The target is prefoldin subunit 2 from Giardia intestinalis.

Target sequence: MTGKEIDTAAQEYENLKGHAQALQEKLVHVTNDLREHKRVLETIEDIDSDRVAYRLVGEVLIKETVKEVKPYLSNTISSLQEVVKKLEEQLAGTEKQLLELRDKIETK

Starting nanobody binder, numbered sequentially along its chain: QLQLVESGGGLVQAGGSLRLSCTASGSDGPEGWFRQGPGKEREFVAVILSSEGIALYVDSVKGRFTISRDNAKNTLYLQMNSLKSEDTAVYYCAAPWSSSGDKHYWGKGTRVTVSS

Backbone model:
């Protein structure tokens, strides 16, 4: 590899490193949201399903039962799990590219 | 090590107000409030889903209690208005934590007594 090709590979490496860091930050946030939804579902799991509860959406209180809220939380958990899976796949692919670029830079 | 510290309880006249606080010493914070009245089992009061701005309340406190969270301070609040004698209880904050199967970590509680 010429010195010019090494400089270009090093720049691409830094760009991909930044992308991987952004994906990791997103993954942390979505994973925390997923954990919070699971915790809330666990918190209400033992409450009588017919028990009336109120859900605050913005400034509006919506009357619901625990029976109605549980499926909402379960569906949201499933959606967040899919997002986590996609972010993990994207991160793994980016990390593979970083490894390949590092090998090229370190090989004559 | 997670520790939960409740505060803000006290003696208050019926119709009065109190604001409870719960501060966590670790990175995981509390998300809900429970209470245990004299001779009763611990019961759910409120929980907050901060990521969606959603809160759930038991029917008996609807419109009187407001749960909120300051994520920067890792502090959970319960604003209790229009207090009634049946609100007399020890109030516990809870952090869901499942390291080894436990569903909740509990604080030591803060006592609220509502006199008529």
């Amino acid at each position: 590899m010429t010195g010019k090709e090494i400089d270009t590979a090093a720049q691409e490496y830094e760009n991909l490193k930044g992308h991987a860091q952004a994906l990791q930050e997103k993954l942390v946030h979505v994973t925390n949201d997923l954990r919070e939804h699971k915790r809330v579902l666990e918190t209400i799991e033992d409450i009588d399903s017919d028990r009336v509860a109120y859900r605050l959406v913005g400034e509006v209180l919506i009357k619901e039962t625990v029976k109605e809220v549980k499926p909402y939380l379960s569906n949201t958990i499933s959606s967040l799990q899919e997002v986590v899976k996609k972010l993990e796949e994207q991160l793994a692919g980016t990390e593979k590219q970083l490894l390949e670029l590092r090998d090229k830079i370190e090989t004559k | 090590q997670l520790q939960l510290v409740e505060s803000g309880g006290g003696l208050v006249q019926a119709g009065g107000s109190l604001r409870l606080s719960c501060t966590a010493s670790g990175s995981d914070g509390p998300e809900g409030w429970f209470r245990q009245g004299p001779g009763k089992e611990r019961e759910f009061v409120a929980v907050i889903l901060s990521s969606e701005g959603i809160a759930l309340y038991v029917d008996s406190v609807k419109g009187r209690f407001t749960i909120s969270r300051d994520n920067a301070k890792n502090t959970l609040y319960l604003q209790m208005n229009s207090l009634k004698s049946e609100d007399t209880a020890v109030y516990y904050c809870a952090a869901p934590w499942s390291s080894s199967g436990d569903k909740h970590y509990w604080g030591k509680g803060t006592r609220v007594t509502v006199s008529s």

Every structure here, and every gain, loss or lack of change in affinity, is a computed estimate rather than a measurement.

What happens when the binder changes L to H at position 49 and H to N at position 104? L49 rests against target E36, H37 and V40, while H104 hydrogen-bonds to target T43. The pair is expected to reduce affinity. No reliable binding arrangement emerges, but a polar ring may be a poor replacement for leucine against this helix.

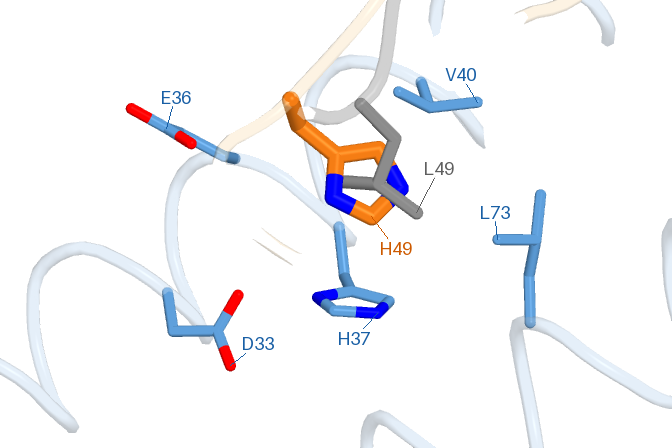
L to H at position 49 near target E36, H37 and V40, with the old side chain gray, the new one orange and target residues blue. Here and below, any dashes link polar atoms that lie close in one sampled model; the description keeps to bonds found in a majority of the models.

What about S to V at position 51 with P to L at position 96? Binder S51 touches target D33 and hydrogen-bonds to E36; binder P96 meets target R39, including through a backbone hydrogen bond. The result is a large predicted loss, with no dependable model of the complex. Valine lacks serine's hydroxyl, which may matter, though either substitution could be responsible.

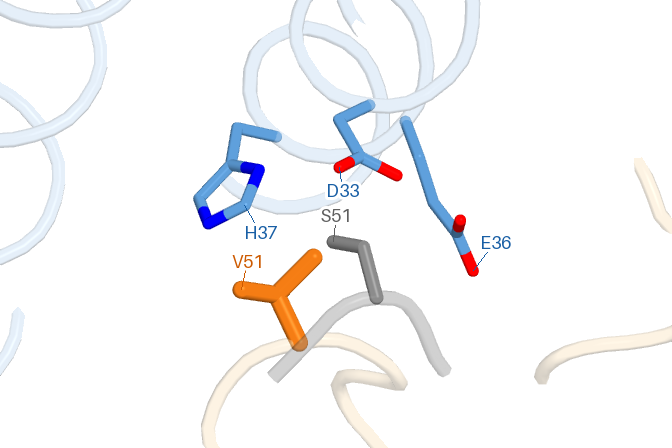
S to V at position 51, beside target D33, E36 and H37.

How does the binder respond to two charge reversals, E to R at position 31 and E to K at position 52? E31 forms a salt bridge with target R39 but lies near the acidic E36, and E52 hydrogen-bonds to target H37 and Y72. This step is predicted to be deleterious. The new contacts are uncertain, although repulsion between the added arginine and target R39 is plausible.

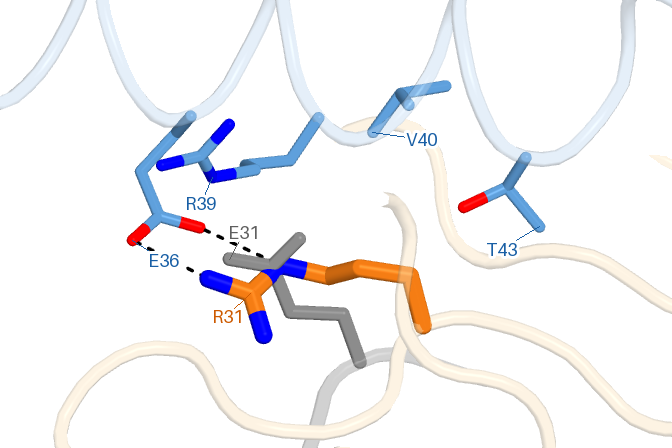
E to R at position 31, with target E36, R39, V40 and T43.

What follows from E to D at position 31 and L to W at position 56? Binder E31 pairs with target R39, while L56 lies against target I44, R55 and V69. These substitutions are expected to enhance affinity greatly, and the variant becomes the current lead.

The shorter D31 keeps the salt bridge and adds hydrogen bonds to target T43 and the V40 backbone. W56 spreads across target A53, R55, V69 and Y72 and hydrogen-bonds to E64. Its broad ring and NH donor probably suit this partly polar patch, but the credit cannot be divided between the two changes.

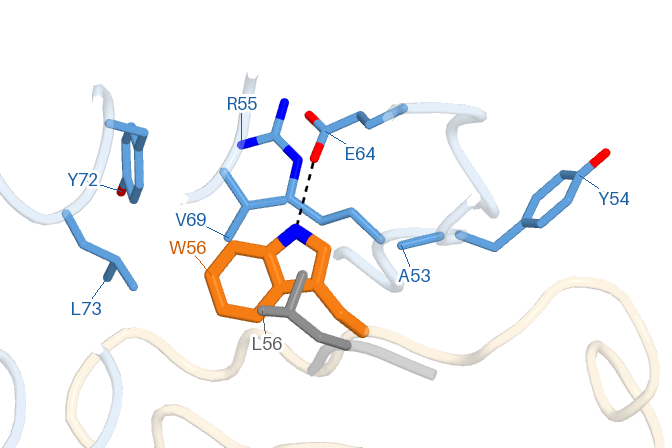
L to W at position 56, among target A53, R55, E64, V69 and Y72.

How do E to Y at position 52 and G to K at position 101 affect this new lead? Binder E52 hydrogen-bonds to target H37 and Y72, and G101 only grazes target E42. The combination is predicted to be neutral and is not kept. Y52 lies against target D33, H37 and T76, perhaps replacing hydrogen bonds with packing, while K101 finds no lasting partner.

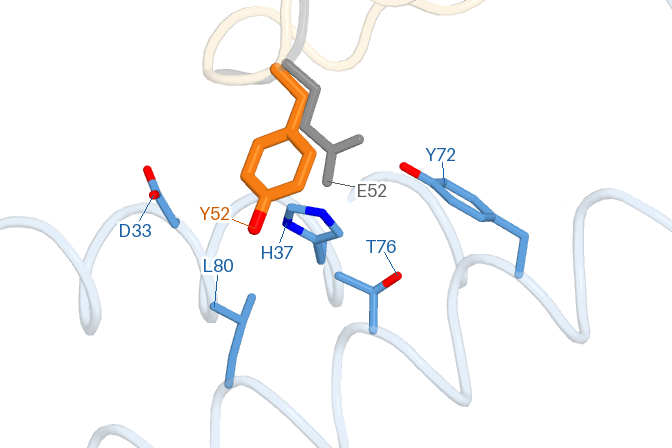
E to Y at position 52, near target D33, H37, Y72 and T76.

What if the binder instead takes L to A at position 49 and G to S at position 101? In the current lead, L49 contacts target E36 and H37, and G101 skims target E42. A large loss of affinity is predicted, and the binder cannot be placed with confidence. Since position 101 accepted lysine in the previous step, removing leucine's bulk is the likelier cause.

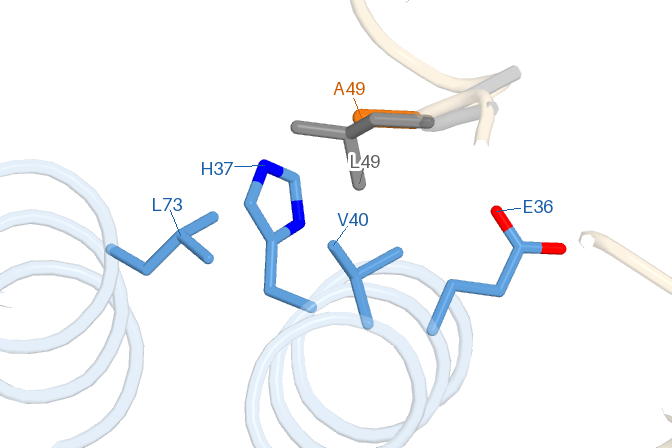
L to A at position 49, facing target E36, H37, V40 and L73.

What comes of D to W at both positions 28 and 31? Binder D28 forms salt bridges with target R35 and R39, while D31 engages target R39, V40 and T43. The step is predicted to be strongly deleterious. There is no trustworthy structure to inspect, but two bulky, neutral rings may fit this arginine-bearing surface less well than two small acids.

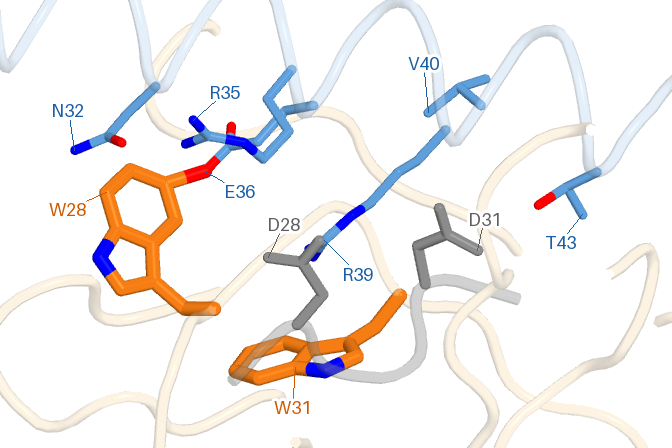
D to W at positions 28 and 31, along target R35, E36, R39 and T43.

And the neighboring substitutions S to T at position 27 and G to A at position 29? Binder S27 has no consistent target contact, and G29 just brushes target R39. Predicted affinity is essentially unchanged, so the current lead stays. A29 settles against R39, while T27 remains free. Binder D28 and D31 lose their salt bridges, suggesting that these are dispensable or offset by new packing.

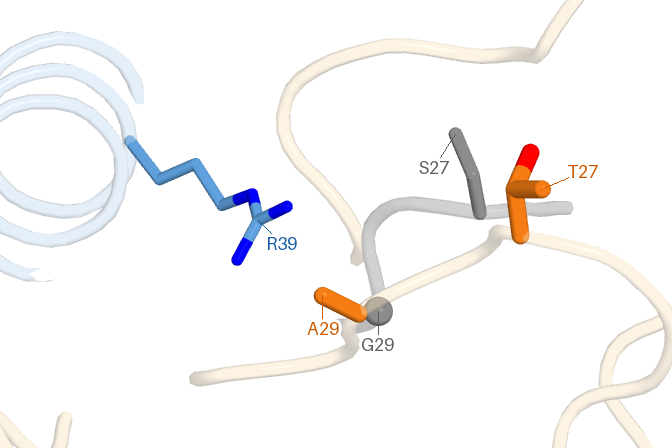
S to T at position 27 and G to A at position 29, with target R39.

Where does S to R at position 50, together with P to L at position 96, take the design? The backbone of binder S50 hydrogen-bonds to target E36, and P96 leans on target R39. This gives a predicted loss. R50 preserves the backbone bond, and L96 contacts target E42 instead of R39. Giving up that arginine contact may cost something, though the contacts offer no clear explanation.

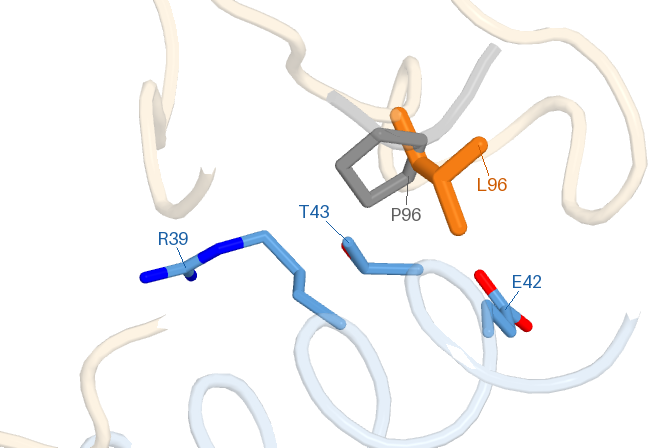
P to L at position 96, beside target R39, E42 and T43.

What is the effect of removing two charges, with D to N at position 31 and E to L at position 52? Binder D31 bonds with target R39, V40 and T43, and E52 with target H37 and Y72. The predicted effect is neutral, and neither change is adopted. N31 hydrogen-bonds to target T43 and the R39 backbone, whereas L52 hardly reaches target H37. Compact, polar character may therefore matter more than charge at position 31.

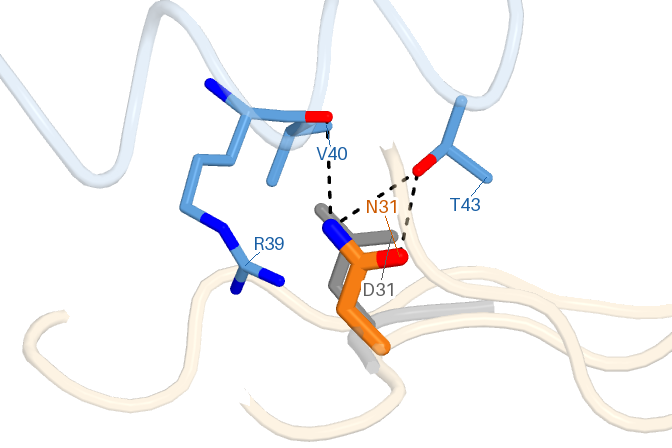
D to N at position 31, near target R39, V40 and T43.

How does L to H at position 49 fare alongside E to D at position 52? Binder L49 sits against target E36 and H37, and E52 bonds to target H37 and Y72. The pair is expected to reduce affinity sharply, and its placement is unresolved. Position 52 has tolerated quite different residues, so suspicion falls mainly on losing L49, although the shorter acid could contribute.

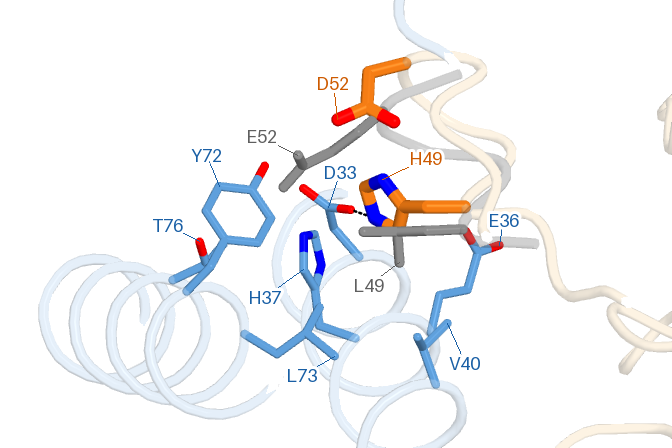
L to H at position 49 and E to D at position 52, around target E36, H37, V40 and Y72.

What do P to F at position 96 and W to Y at position 97 bring? Binder P96 touches target R39, while W97 makes no persistent contact. The step is predicted to be beneficial, and both substitutions join D31 and W56 in the current lead.

F96 now covers target E42 and T43, Y97 takes over the contact with target R39, and binder H104 gains a hydrogen bond to target E42. Together, the two rings seem to cover more of the helix without leaving its arginine unattended.

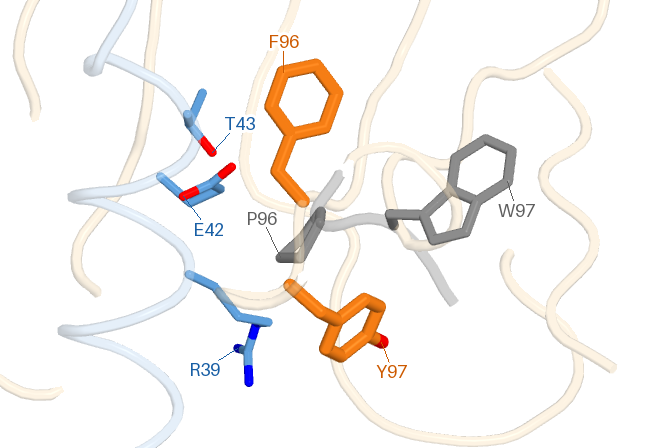
P to F at position 96 and W to Y at position 97, with target R39, E42 and T43.

What happens with D to K at position 28 and W to K at position 56? Binder D28 pairs with target R35 and R39, and W56 contacts target R55, E64, V69 and Y72. The outcome is a large predicted loss, without a credible bound arrangement. Both lysines would bring positive charge near target arginines, and removing the tryptophan's flat surface probably adds to the cost.

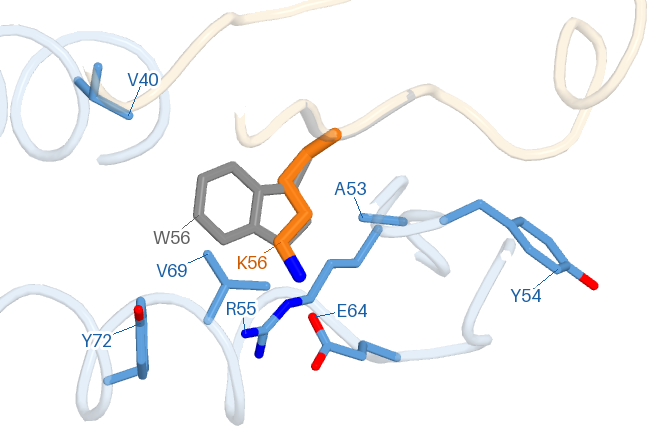
W to K at position 56, overlaid on the earlier design's pose near target R55, E64, V69 and Y72.

How does W to Y at position 56, with S to G at position 98, compare with the current lead? Binder W56 lies on target R55, V69 and Y72 and bonds to E64; S98 lightly touches target K38 and E42. These changes are expected to reduce affinity. Y56 retains target R55 and V69 but loses Y72 and E64, while G98 remains peripheral. The smaller ring apparently cannot span the whole patch.

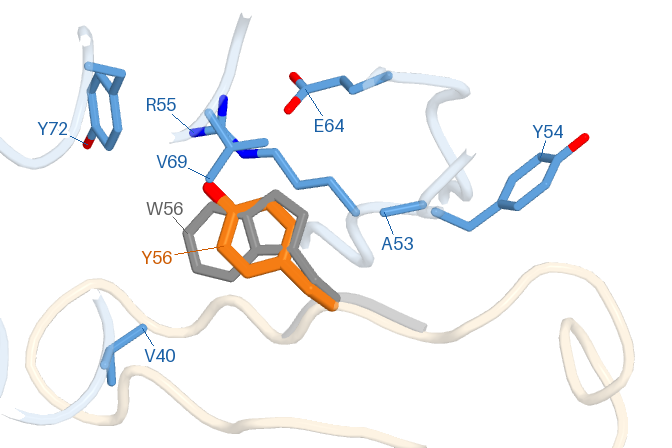
W to Y at position 56, among target R55, E64, V69 and Y72.

What if W to Y at position 56 comes with F to I at position 96? Binder W56 spans target R55, E64, V69 and Y72, and F96 rests on target E42 and T43. Here the predicted loss is large. Y56 again lets go of target E64 and Y72. I96 touches the same residues as phenylalanine, but binder H104 loses its bond to target E42, hinting that a branched side chain supports this region less well than a flat ring.

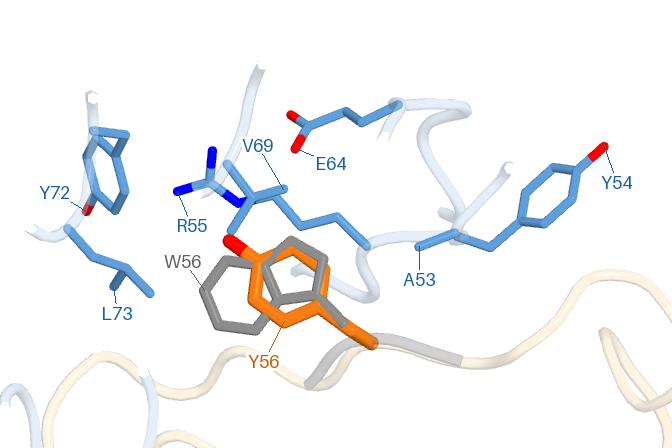
W to Y at position 56, with target R55, E64, V69, Y72 and L73.

What results from D to W at position 28 and G to Q at position 29? Binder D28 makes salt bridges to target R35 and R39, and G29 scarcely meets that second arginine. The pair is predicted to be deleterious. W28 finds no stable contact, Q29 lies against target R39, and binder D31 loses its salt bridge too. Lost charge pairing may contribute, though similar losses were tolerated earlier.

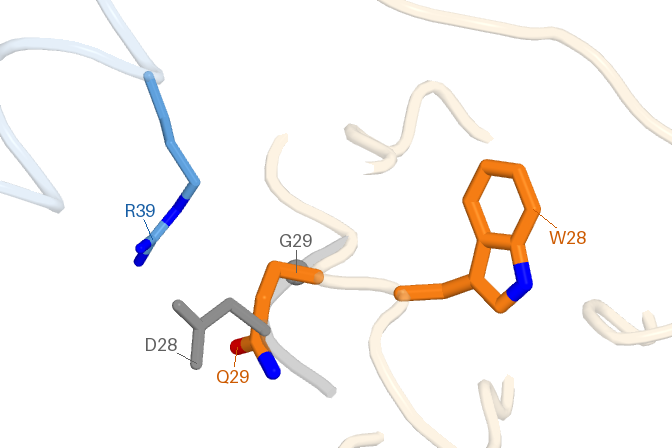
D to W at position 28 and G to Q at position 29 by target R39, with the old binder overlaid on the new pose.

How do D to W at position 31 and I to V at position 54 play out? Binder D31 pairs with target R39, and I54 nestles against target R55 and Y72. They are expected to reduce affinity substantially. W31 touches R39 without a salt bridge, and V54 shifts to target V57. Binder Y97 loses target R39 and H104 its bond to target E42, so the bulky ring may be disturbing the fit along the helix.

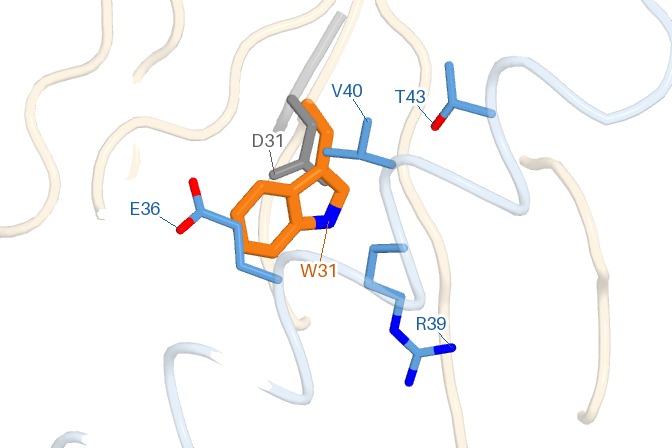
D to W at position 31, near target E36, R39, V40 and T43.

The best design overall carries E to D at position 31, L to W at position 56, P to F at position 96 and W to Y at position 97. It shows a large predicted gain over the start, with moderate confidence in the modelled interface.

Its sequence is: QLQLVESGGGLVQAGGSLRLSCTASGSDGPDGWFRQGPGKEREFVAVILSSEGIAWYVDSVKGRFTISRDNAKNTLYLQMNSLKSEDTAVYYCAAFYSSSGDKHYWGKGTRVTVSS

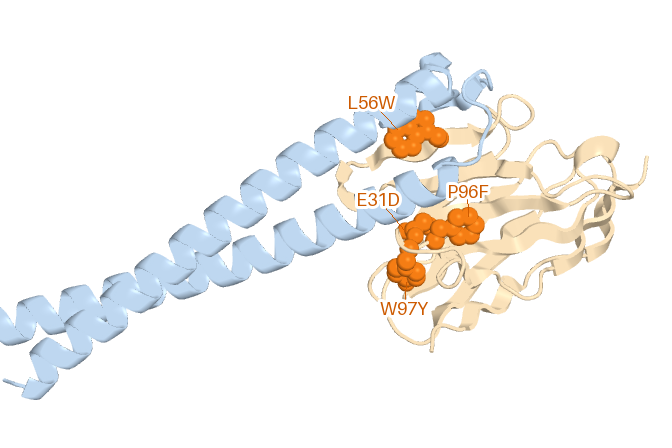
The whole final complex, with the target pale blue, the binder pale orange and side chains that differ from the start as orange spheres.

Against this target, the predictions favor a binder that covers both the helix bearing R39 and the nearby strands. Along the helix, they prefer a small polar residue such as aspartate or asparagine at binder position 31, leucine at 49, and the aromatic pair F96 and Y97. By the strands, they favor tryptophan at 56, reaching target R55, E64, V69 and Y72, while binder A55 and Y57 pair backbone to backbone with target L56 and Y54.

Binder D28, S50, S51, I54 and H104 appear worth keeping, although each was replaced only alongside another residue. Positions 27, 52 and 101 look more permissive. The predictions argue against tryptophan or positive charge at 28 and 31, histidine or alanine at 49, tyrosine or lysine at 56, and leucine or isoleucine at 96.